The target is a DUF6504 domain-containing protein from Bacillota.

Target sequence: MMFEEIKEPVTVVAVFSRSKVAPRLFTWRQRNYSISRVTASWSDYEGEARRLFFSVVTDGANLYELCFHTRSLQWNLLRIYHD

Starting antibody Fv, with heavy (H:) and light (L:) chains each numbered sequentially: VH: EVQLVESGGGLIQPGGSLRLSCAASGLRLSYYHLSWVRQAPGKGLEWVSVIQISSETYYADSVKGRFTISRDNSKNTLYLQMNSLRAEDTAVYYCARLSSDLYSWGQGTLVTVSS VL: DIQMTQSPSSLSASVGDRVTITCQASQDIFDYLNWYQQKPGKAPKLLIYDADDLATGVPSRFSGSGSGTDFTFTISSLQPEDIATYYCQQGLALSYTFGQGTRLEIK

Predicted complex (target, then binder):
Amino acid sequence: MMFEEIKEPVTVVAVFSRSKVAPRLFTWRQRNYSISRVTASWSDYEGEARRLFFSVVTDGANLYELCFHTRSLQWNLLRIYHD
Amino acid sequence: EVQLVESGGGLIQPGGSLRLSCAASGLRLSYYHLSWVRQAPGKGLEWVSVIQISSETYYADSVKGRFTISRDNSKNTLYLQMNSLRAEDTAVYYCARLSSDLYSWGQGTLVTVSS
Amino acid sequence: DIQMTQSPSSLSASVGDRVTITCQASQDIFDYLNWYQQKPGKAPKLLIYDADDLATGVPSRFSGSGSGTDFTFTISSLQPEDIATYYCQQGLALSYTFGQGTRLEIK
């Protein structure tokens, strides 16, 4: 399986409910991507700052790995897994 | 409806090899971290191995070097190759999704390692 | 690896009793904790995910709470069909470890 490392900032529309974070849409290189399904979520620490990770599917077959940095409140697109 | 169906279990002698399969329907396996979990007769659940979306793999210490997890995305099937089997590997083996918004378990396949 | 310690290892209760099972993680797992029910001869069934979310079709007498390292699973009014073994499982680390299980019996 092939993936492409991106490591670029993105804008994300997310829902915060019952201390959970759910991304719904992200904008990358001036295109909007509606998230149809979150297929995995996990977290780790970078120093003392928690990072939240999400693998998501949009309209196509590609899988996108998003990361939310809880200290800076910034989102990044880390990887794209190509079908 | 999501289904995970394990197969390939059976009776094998110590030192033998066996390959388990887990066929999935109703989901695309490549989208998920996928695990094998085993349960020895009368015992608790023991995580065995995971294959990540990235295809990176991790193993419990008790099986490291002897078991290999893999998948074939074109067949939507997860595998566990078990080599150098020991009596303590006797268990029902489940394939499962253990993290994400959808949790799924198969019904299991029995592996018995006995002389 | 993250060690999961369940308590108690077994327990007996009467129909209608409130039942409480605890699970402790060896390190912070936030709310990445699941609870499973397993009846003899069956695959485990997910009851609670992410510490306090009820899985689809699970009766409301089942609940979960906690975050960090200390988690609680509760049956508010025990029913005869709840005889089973219950497991907690951390979903944070790749080595998805389980508690040792709690065998629940009806008096």

Every structure and binding effect described here is computed, not measured.

## Design 1: H:Tyr31

A quick pass on H:tyrosine 31 to methionine predicts little change in binding. In the first heavy-chain loop, the tyrosine packs against the target's Thr39, Val57 and Leu63 and hydrogen-bonds to the backbone of Ala61. (Unprefixed residues always belong to the target.)

Methionine keeps only the Leu63 contact and a hydrogen bond from its own backbone to Thr39, while L:Asp31 gains a backbone hydrogen bond to Ser19. The tyrosine ring appears dispensable, but the starting antibody remains the working design.

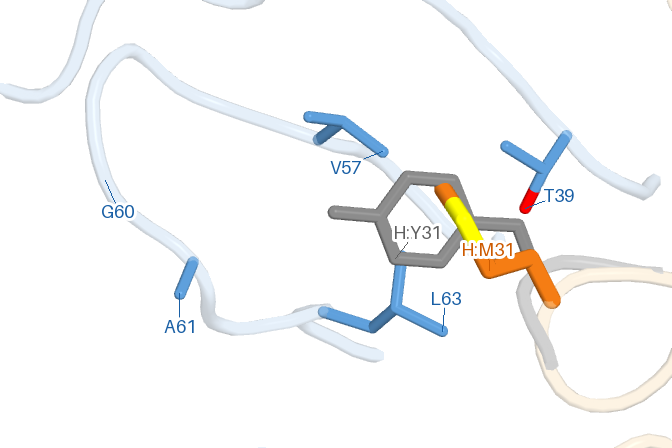
H:tyrosine 31 to methionine near Thr39, Val57 and Leu63, with the old side chain gray, the new one orange and target residues blue. In every panel, a dashed line is a polar contact in that particular model; the text counts only contacts that most of the models share.

## Design 2: L:Asp31

In the L:aspartate 31 to glutamate variant, predicted binding is about as strong as in the working design. Both side chains rest against Lys20 from the first light-chain loop. Glutamate offers the same charge with a longer reach, yet finds no new partner, and the edit is dropped.

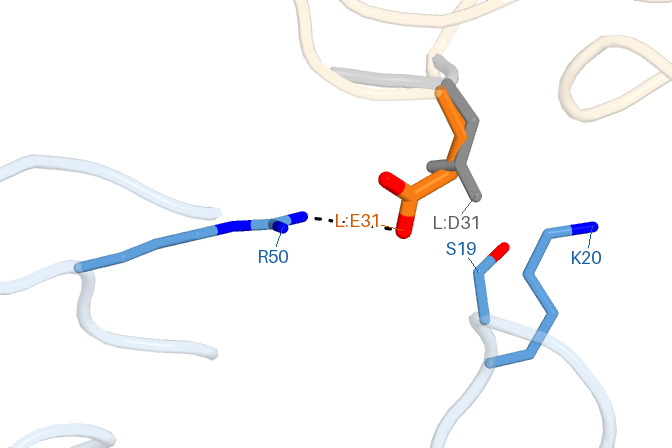
L:aspartate 31 to glutamate, with Ser19, Lys20 and Arg50.

## Design 3: L:Phe30

Introducing L:phenylalanine 30 to aspartate impairs predicted binding. The phenylalanine lies against Arg50, and aromatic rings make good partners for arginine's flat, charged end. An acid might seem a natural replacement, but this complex has no reliably modelled arrangement, so lost packing is only a possible explanation. The phenylalanine stays.

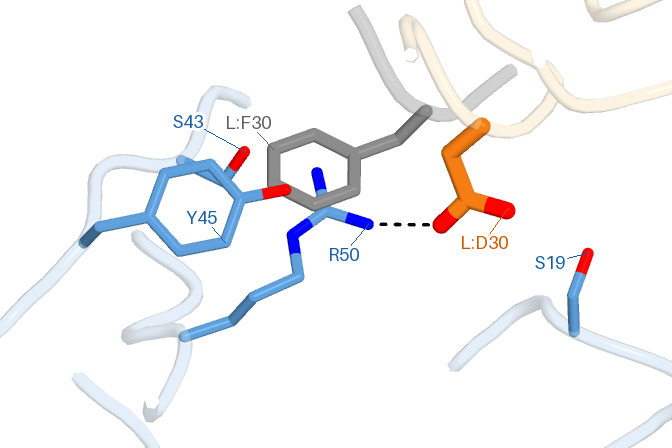
L:phenylalanine 30 to aspartate, with Tyr45 and Arg50.

## Design 4: H:Tyr31 and L:Phe30

Pairing H:tyrosine 31 to histidine with L:phenylalanine 30 to aspartate looks likely to hurt predicted binding. The edits replace the rings that meet Leu63 and Arg50, and the new contacts are too uncertain to read. Since the aspartate also fares poorly alone, this says little about histidine. The pair is set aside.

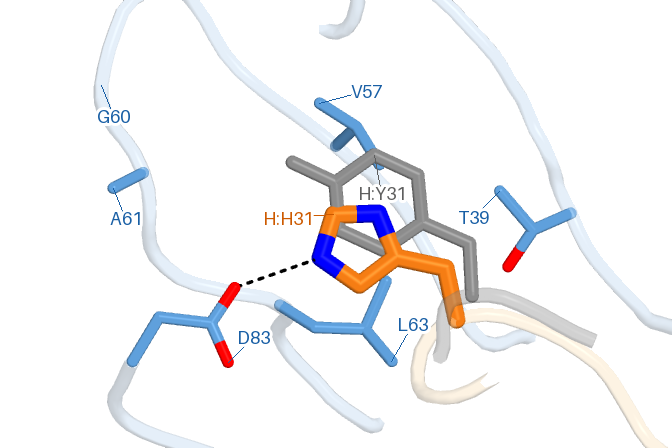
H:tyrosine 31 to histidine, with Thr39, Val57 and Leu63.

## Design 5: L:Phe30 and L:Asp31

With L:phenylalanine 30 to aspartate and L:aspartate 31 to serine, computed binding roughly matches the working design. L:Asp30 now packs against Arg50 and forms a salt bridge with it, while L:Ser31 maintains the Lys20 contact.

Serine thus offsets the penalty of design 3, perhaps because removing the neighboring charge lets the new acid settle. With no net gain, neither edit is kept.

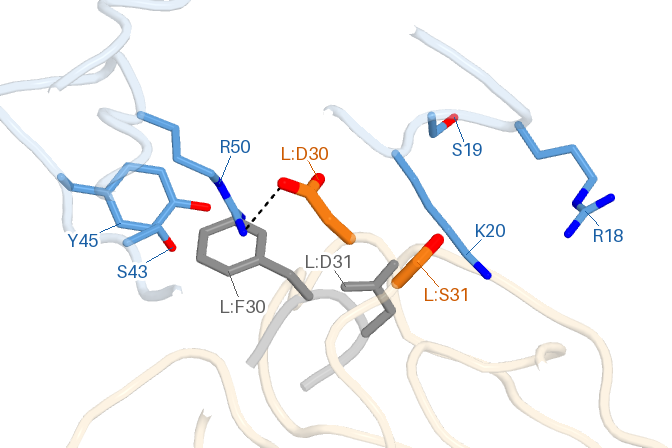
L:aspartate 31 to serine and L:phenylalanine 30 to aspartate, with Lys20 and Arg50.

## Design 6: H:Tyr31

On its own, H:tyrosine 31 to histidine improves predicted binding. Histidine preserves the backbone hydrogen bond to Thr39 and the packing on Leu63, but in this model gives up tyrosine's other contacts.

A smaller polar ring may fit the site more comfortably. However, methionine keeps the same contacts without any benefit, so contacts alone do not explain the gain. This becomes the working design.

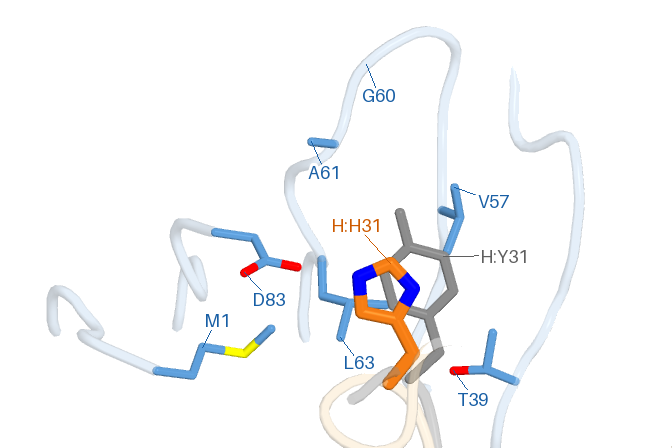
H:tyrosine 31 to histidine, with Thr39, Ala61 and Leu63.

## Design 7: L:Phe30

A first look at L:phenylalanine 30 to glutamate predicts a large loss of binding. The ring against Arg50 again gives way to an acid, and the model cannot place the antibody with confidence. Extra length evidently does not make the swap work in these surroundings, and the edit is discarded.

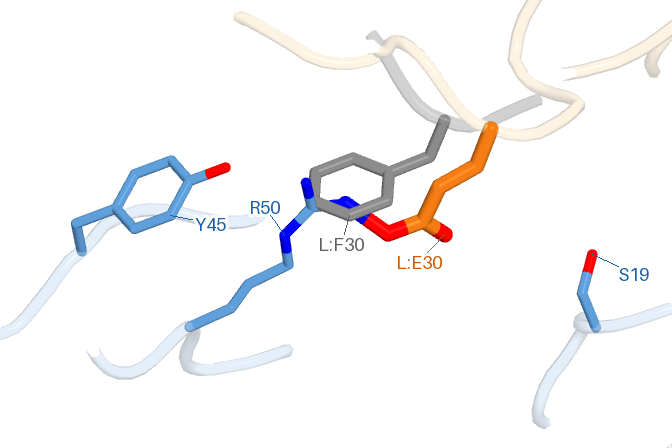
L:phenylalanine 30 to glutamate, with Tyr45 and Arg50.

## Design 8: H:Tyr32 and L:Phe30

In the variant with H:tyrosine 32 to tryptophan and L:phenylalanine 30 to glycine, predicted binding is far weaker than in the working design. Tryptophan adds bulk where tyrosine packs on Thr39, while glycine removes the side chain facing Arg50 and may loosen the loop. No dependable structure emerges to separate these effects, and both edits are dropped.

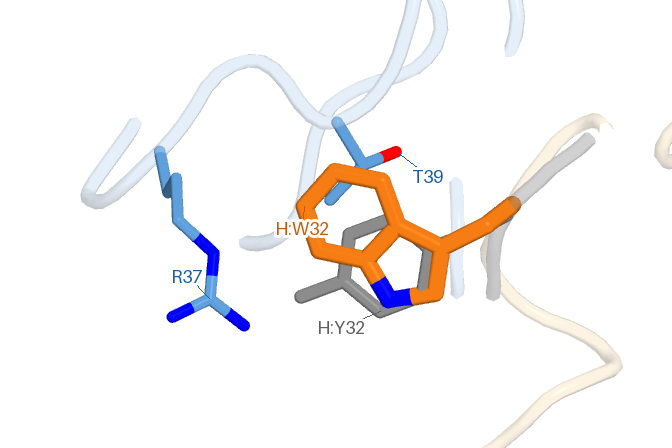
H:tyrosine 32 to tryptophan, with Arg37 and Thr39.

## Design 9: H:Ile53 and L:Phe30

Together, H:isoleucine 53 to phenylalanine and L:phenylalanine 30 to threonine impair computed binding. The isoleucine, in the second heavy-chain loop, sits against Tyr81. A rigid ring could crowd that spot, and threonine offers Arg50 less surface than phenylalanine does. Both ideas are tentative because the modelled placement is uncertain. The working design stands.

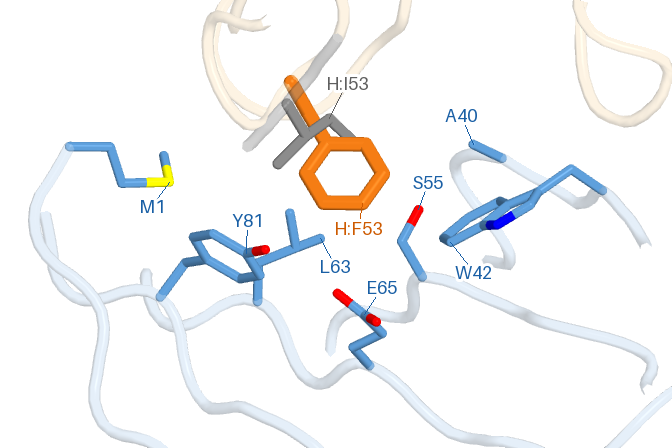
H:isoleucine 53 to phenylalanine, with Trp42, Leu63 and Tyr81.

## Design 10: H:Ser99

A quick pass on H:serine 99 to threonine predicts a benefit to binding. The serine, in the third heavy-chain loop, only grazes Thr39 and Ala40, and threonine makes no consistent contact.

The gains appear elsewhere: L:Phe30 reaches Asp44, and L:Tyr32 hydrogen-bonds to the backbone of Ser43. Threonine's branched side chain may steady its loop and adjust how the antibody sits. The edit joins H:His31 in the working design.

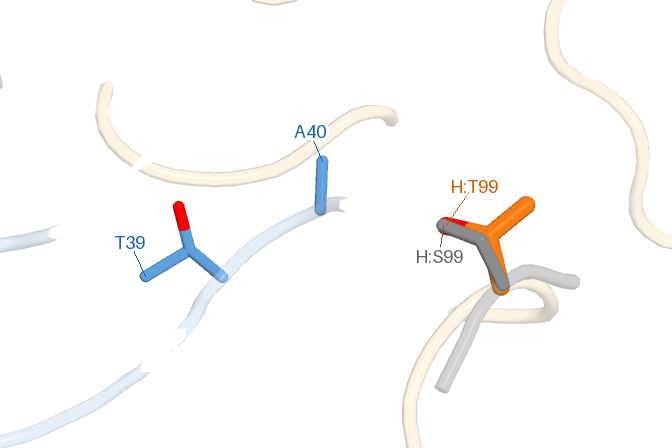
H:serine 99 to threonine, with Thr39 and Ala40.

## Design 11: H:Gln52 and L:Tyr32

With H:glutamine 52 to arginine and L:tyrosine 32 to aspartate, the predicted hold on the target is stronger than in the working design. Neither residue at H:52 has a lasting target contact. L:Tyr32 packs along Ser41, Trp42 and Ser43 and hydrogen-bonds to the last two, whereas aspartate just brushes Ser43 and Arg50.

The heavy chain's contacts also shift. H:His33 trades Ala40 for Trp42, H:Ser30 meets Met1 and H:Leu102 meets Thr39, while H:His31 loses the Val57 and Ala61 contacts it makes in the working design. Removing the bulky tyrosine may let the antibody reseat, with added negative charge near Arg50, though neither edit is tested alone. Both carry forward.

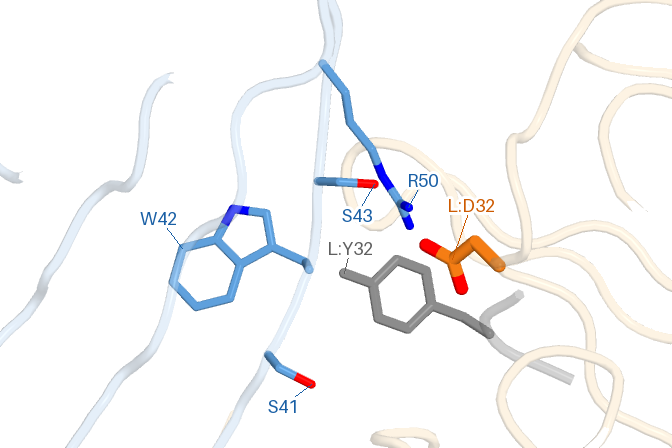
L:tyrosine 32 to aspartate, with Ser41, Trp42, Ser43 and Arg50.

## Design 12: H:Leu98 and L:Phe30

Introducing H:leucine 98 to valine with L:phenylalanine 30 to glutamate sharply impairs predicted binding. Glutamate replaces ring packing on Tyr45 and Arg50 with a hydrogen bond to the former and a salt bridge and packing with the latter. Meanwhile, H:Leu102 leaves Thr39, and L:Asp28 loses a backbone hydrogen bond to Tyr45.

Neither residue at H:98 steadily touches the target, so any harm from valine is probably indirect, perhaps through poorer support of the third heavy-chain loop. Attractive new bonds do not guarantee a better complex, and the pair is dropped.

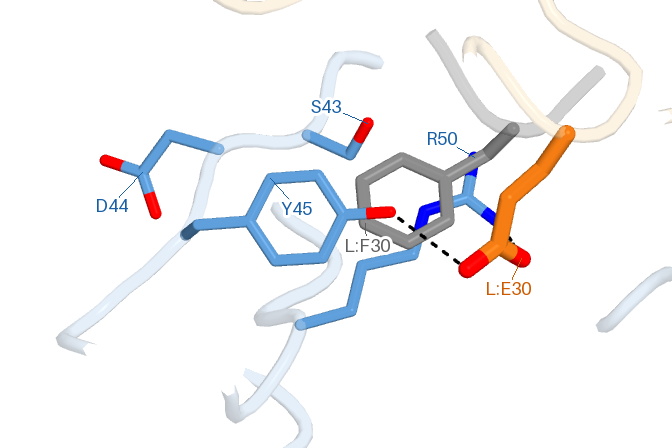
L:phenylalanine 30 to glutamate, with Asp44, Tyr45 and Arg50.

## Design 13: H:Tyr32 and L:Phe30

The combination of H:tyrosine 32 to arginine and L:phenylalanine 30 to leucine is predicted to hurt binding badly. Arginine still packs on Thr39 but brings a positive charge close to Arg37, where repulsion is likely. Leucine keeps the Arg50 contact and loses Tyr45.

Three other contacts vanish: H:Leu102 with Thr39, L:Leu92 with Tyr45, and the L:Asp31 salt bridge to Arg50. Either edit could be responsible, and neither is kept.

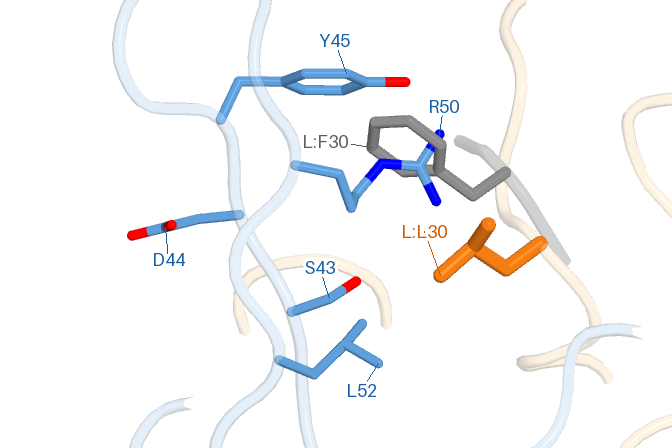
L:phenylalanine 30 to leucine, with Tyr45 and Arg50.

## Design 14: H:Thr99 and L:Asp31

In the variant carrying H:threonine 99 to histidine and L:aspartate 31 to tryptophan, computed binding is weaker than in the working design. Histidine packs on Ala40, which threonine hardly reaches, and tryptophan spreads across Ser19, Lys20 and Leu52.

By now, however, L:Asp31 forms salt bridges with both Lys20 and Arg50, and tryptophan can make neither. The added packing may not repay that loss, although histidine could also contribute. The working design is unchanged.

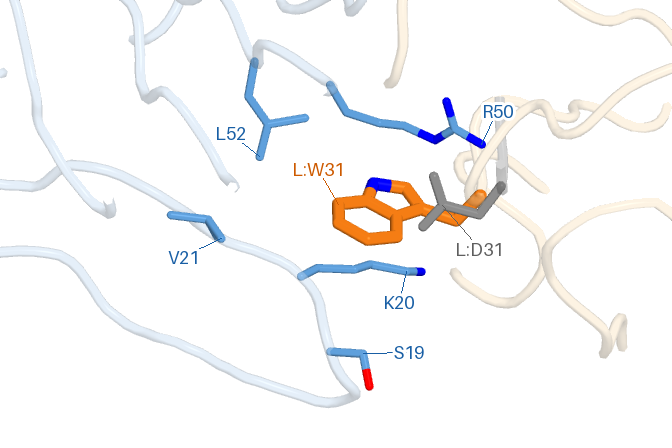
L:aspartate 31 to tryptophan, with Ser19, Lys20, Arg50 and Leu52.

## Design 15: H:Asp101 and L:Phe30

When introduced together, H:aspartate 101 to proline and L:phenylalanine 30 to glutamate improve predicted binding. Proline packs on Ala40, where aspartate has no stable contact, and neighboring H:Ser100 gains a backbone-to-backbone hydrogen bond with Ser41. Proline's ring may hold the loop in a shape that suits this target strand.

Glutamate engages Tyr45 and Arg50 just as in design 12, with the same losses at H:Leu102 and L:Asp28. The opposite outcomes point to the accompanying heavy-chain edits as the deciding difference, but do not show whether glutamate itself helps. Both edits are kept.

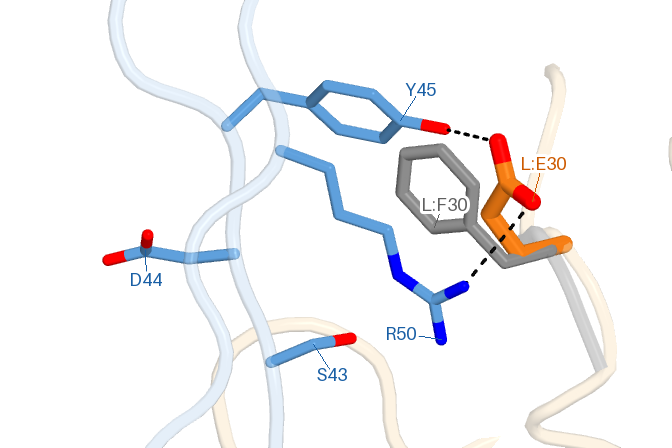
L:phenylalanine 30 to glutamate, with Ser43, Tyr45 and Arg50.

## What the target wants

Design 15 is the best overall, with a confidently modelled interface and far better predicted binding than the start. It carries H:His31, H:Arg52, H:Thr99, H:Pro101, L:Glu30 and L:Asp32.

Final sequence: VH: EVQLVESGGGLIQPGGSLRLSCAASGLRLSHYHLSWVRQAPGKGLEWVSVIRISSETYYADSVKGRFTISRDNSKNTLYLQMNSLRAEDTAVYYCARLTSPLYSWGQGTLVTVSS VL: DIQMTQSPSSLSASVGDRVTITCQASQDIEDDLNWYQQKPGKAPKLLIYDADDLATGVPSRFSGSGSGTDFTFTISSLQPEDIATYYCQQGLALSYTFGQGTRLEIK

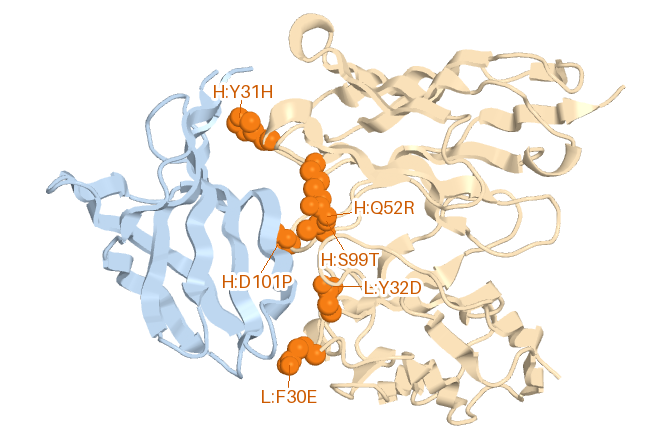
The whole final complex, with the target pale blue, the binder pale orange and the side chains that differ from the start as orange spheres.

The predictions favor light-chain acids facing the target's basic patch. L:Asp31 bridges Lys20 and Arg50, L:Asp52 pairs with Lys20, and L:Asp53 reaches Arg18 and Lys20. L:30 depends on context: phenylalanine is the safer choice for Arg50, and glutamate features in a gain only in the design with H:Pro101.

Along the target strand from Thr39 to Tyr45, the models favor backbone hydrogen bonds, made by H:His31, H:Ser100 and L:Ala93, backed by close packing. H:Tyr32 covers Thr39, H:Pro101 meets Ala40, H:His33 and L:Leu94 contact Trp42, and L:Leu92 rests on Tyr45. Nearby, histidine is the preferred residue tried at H:31, hydrophobic H:Ile53 covers Leu63 and Tyr81, and H:Arg28 pairs with Asp83. Threonine is favored over serine at H:99 despite minimal contact.

On the evidence of paired edits, the predictions argue against positive charge near Arg37, bulkier residues at H:32 or H:53, shortening H:Leu98, and trading the L:Asp31 salt bridges for bulk.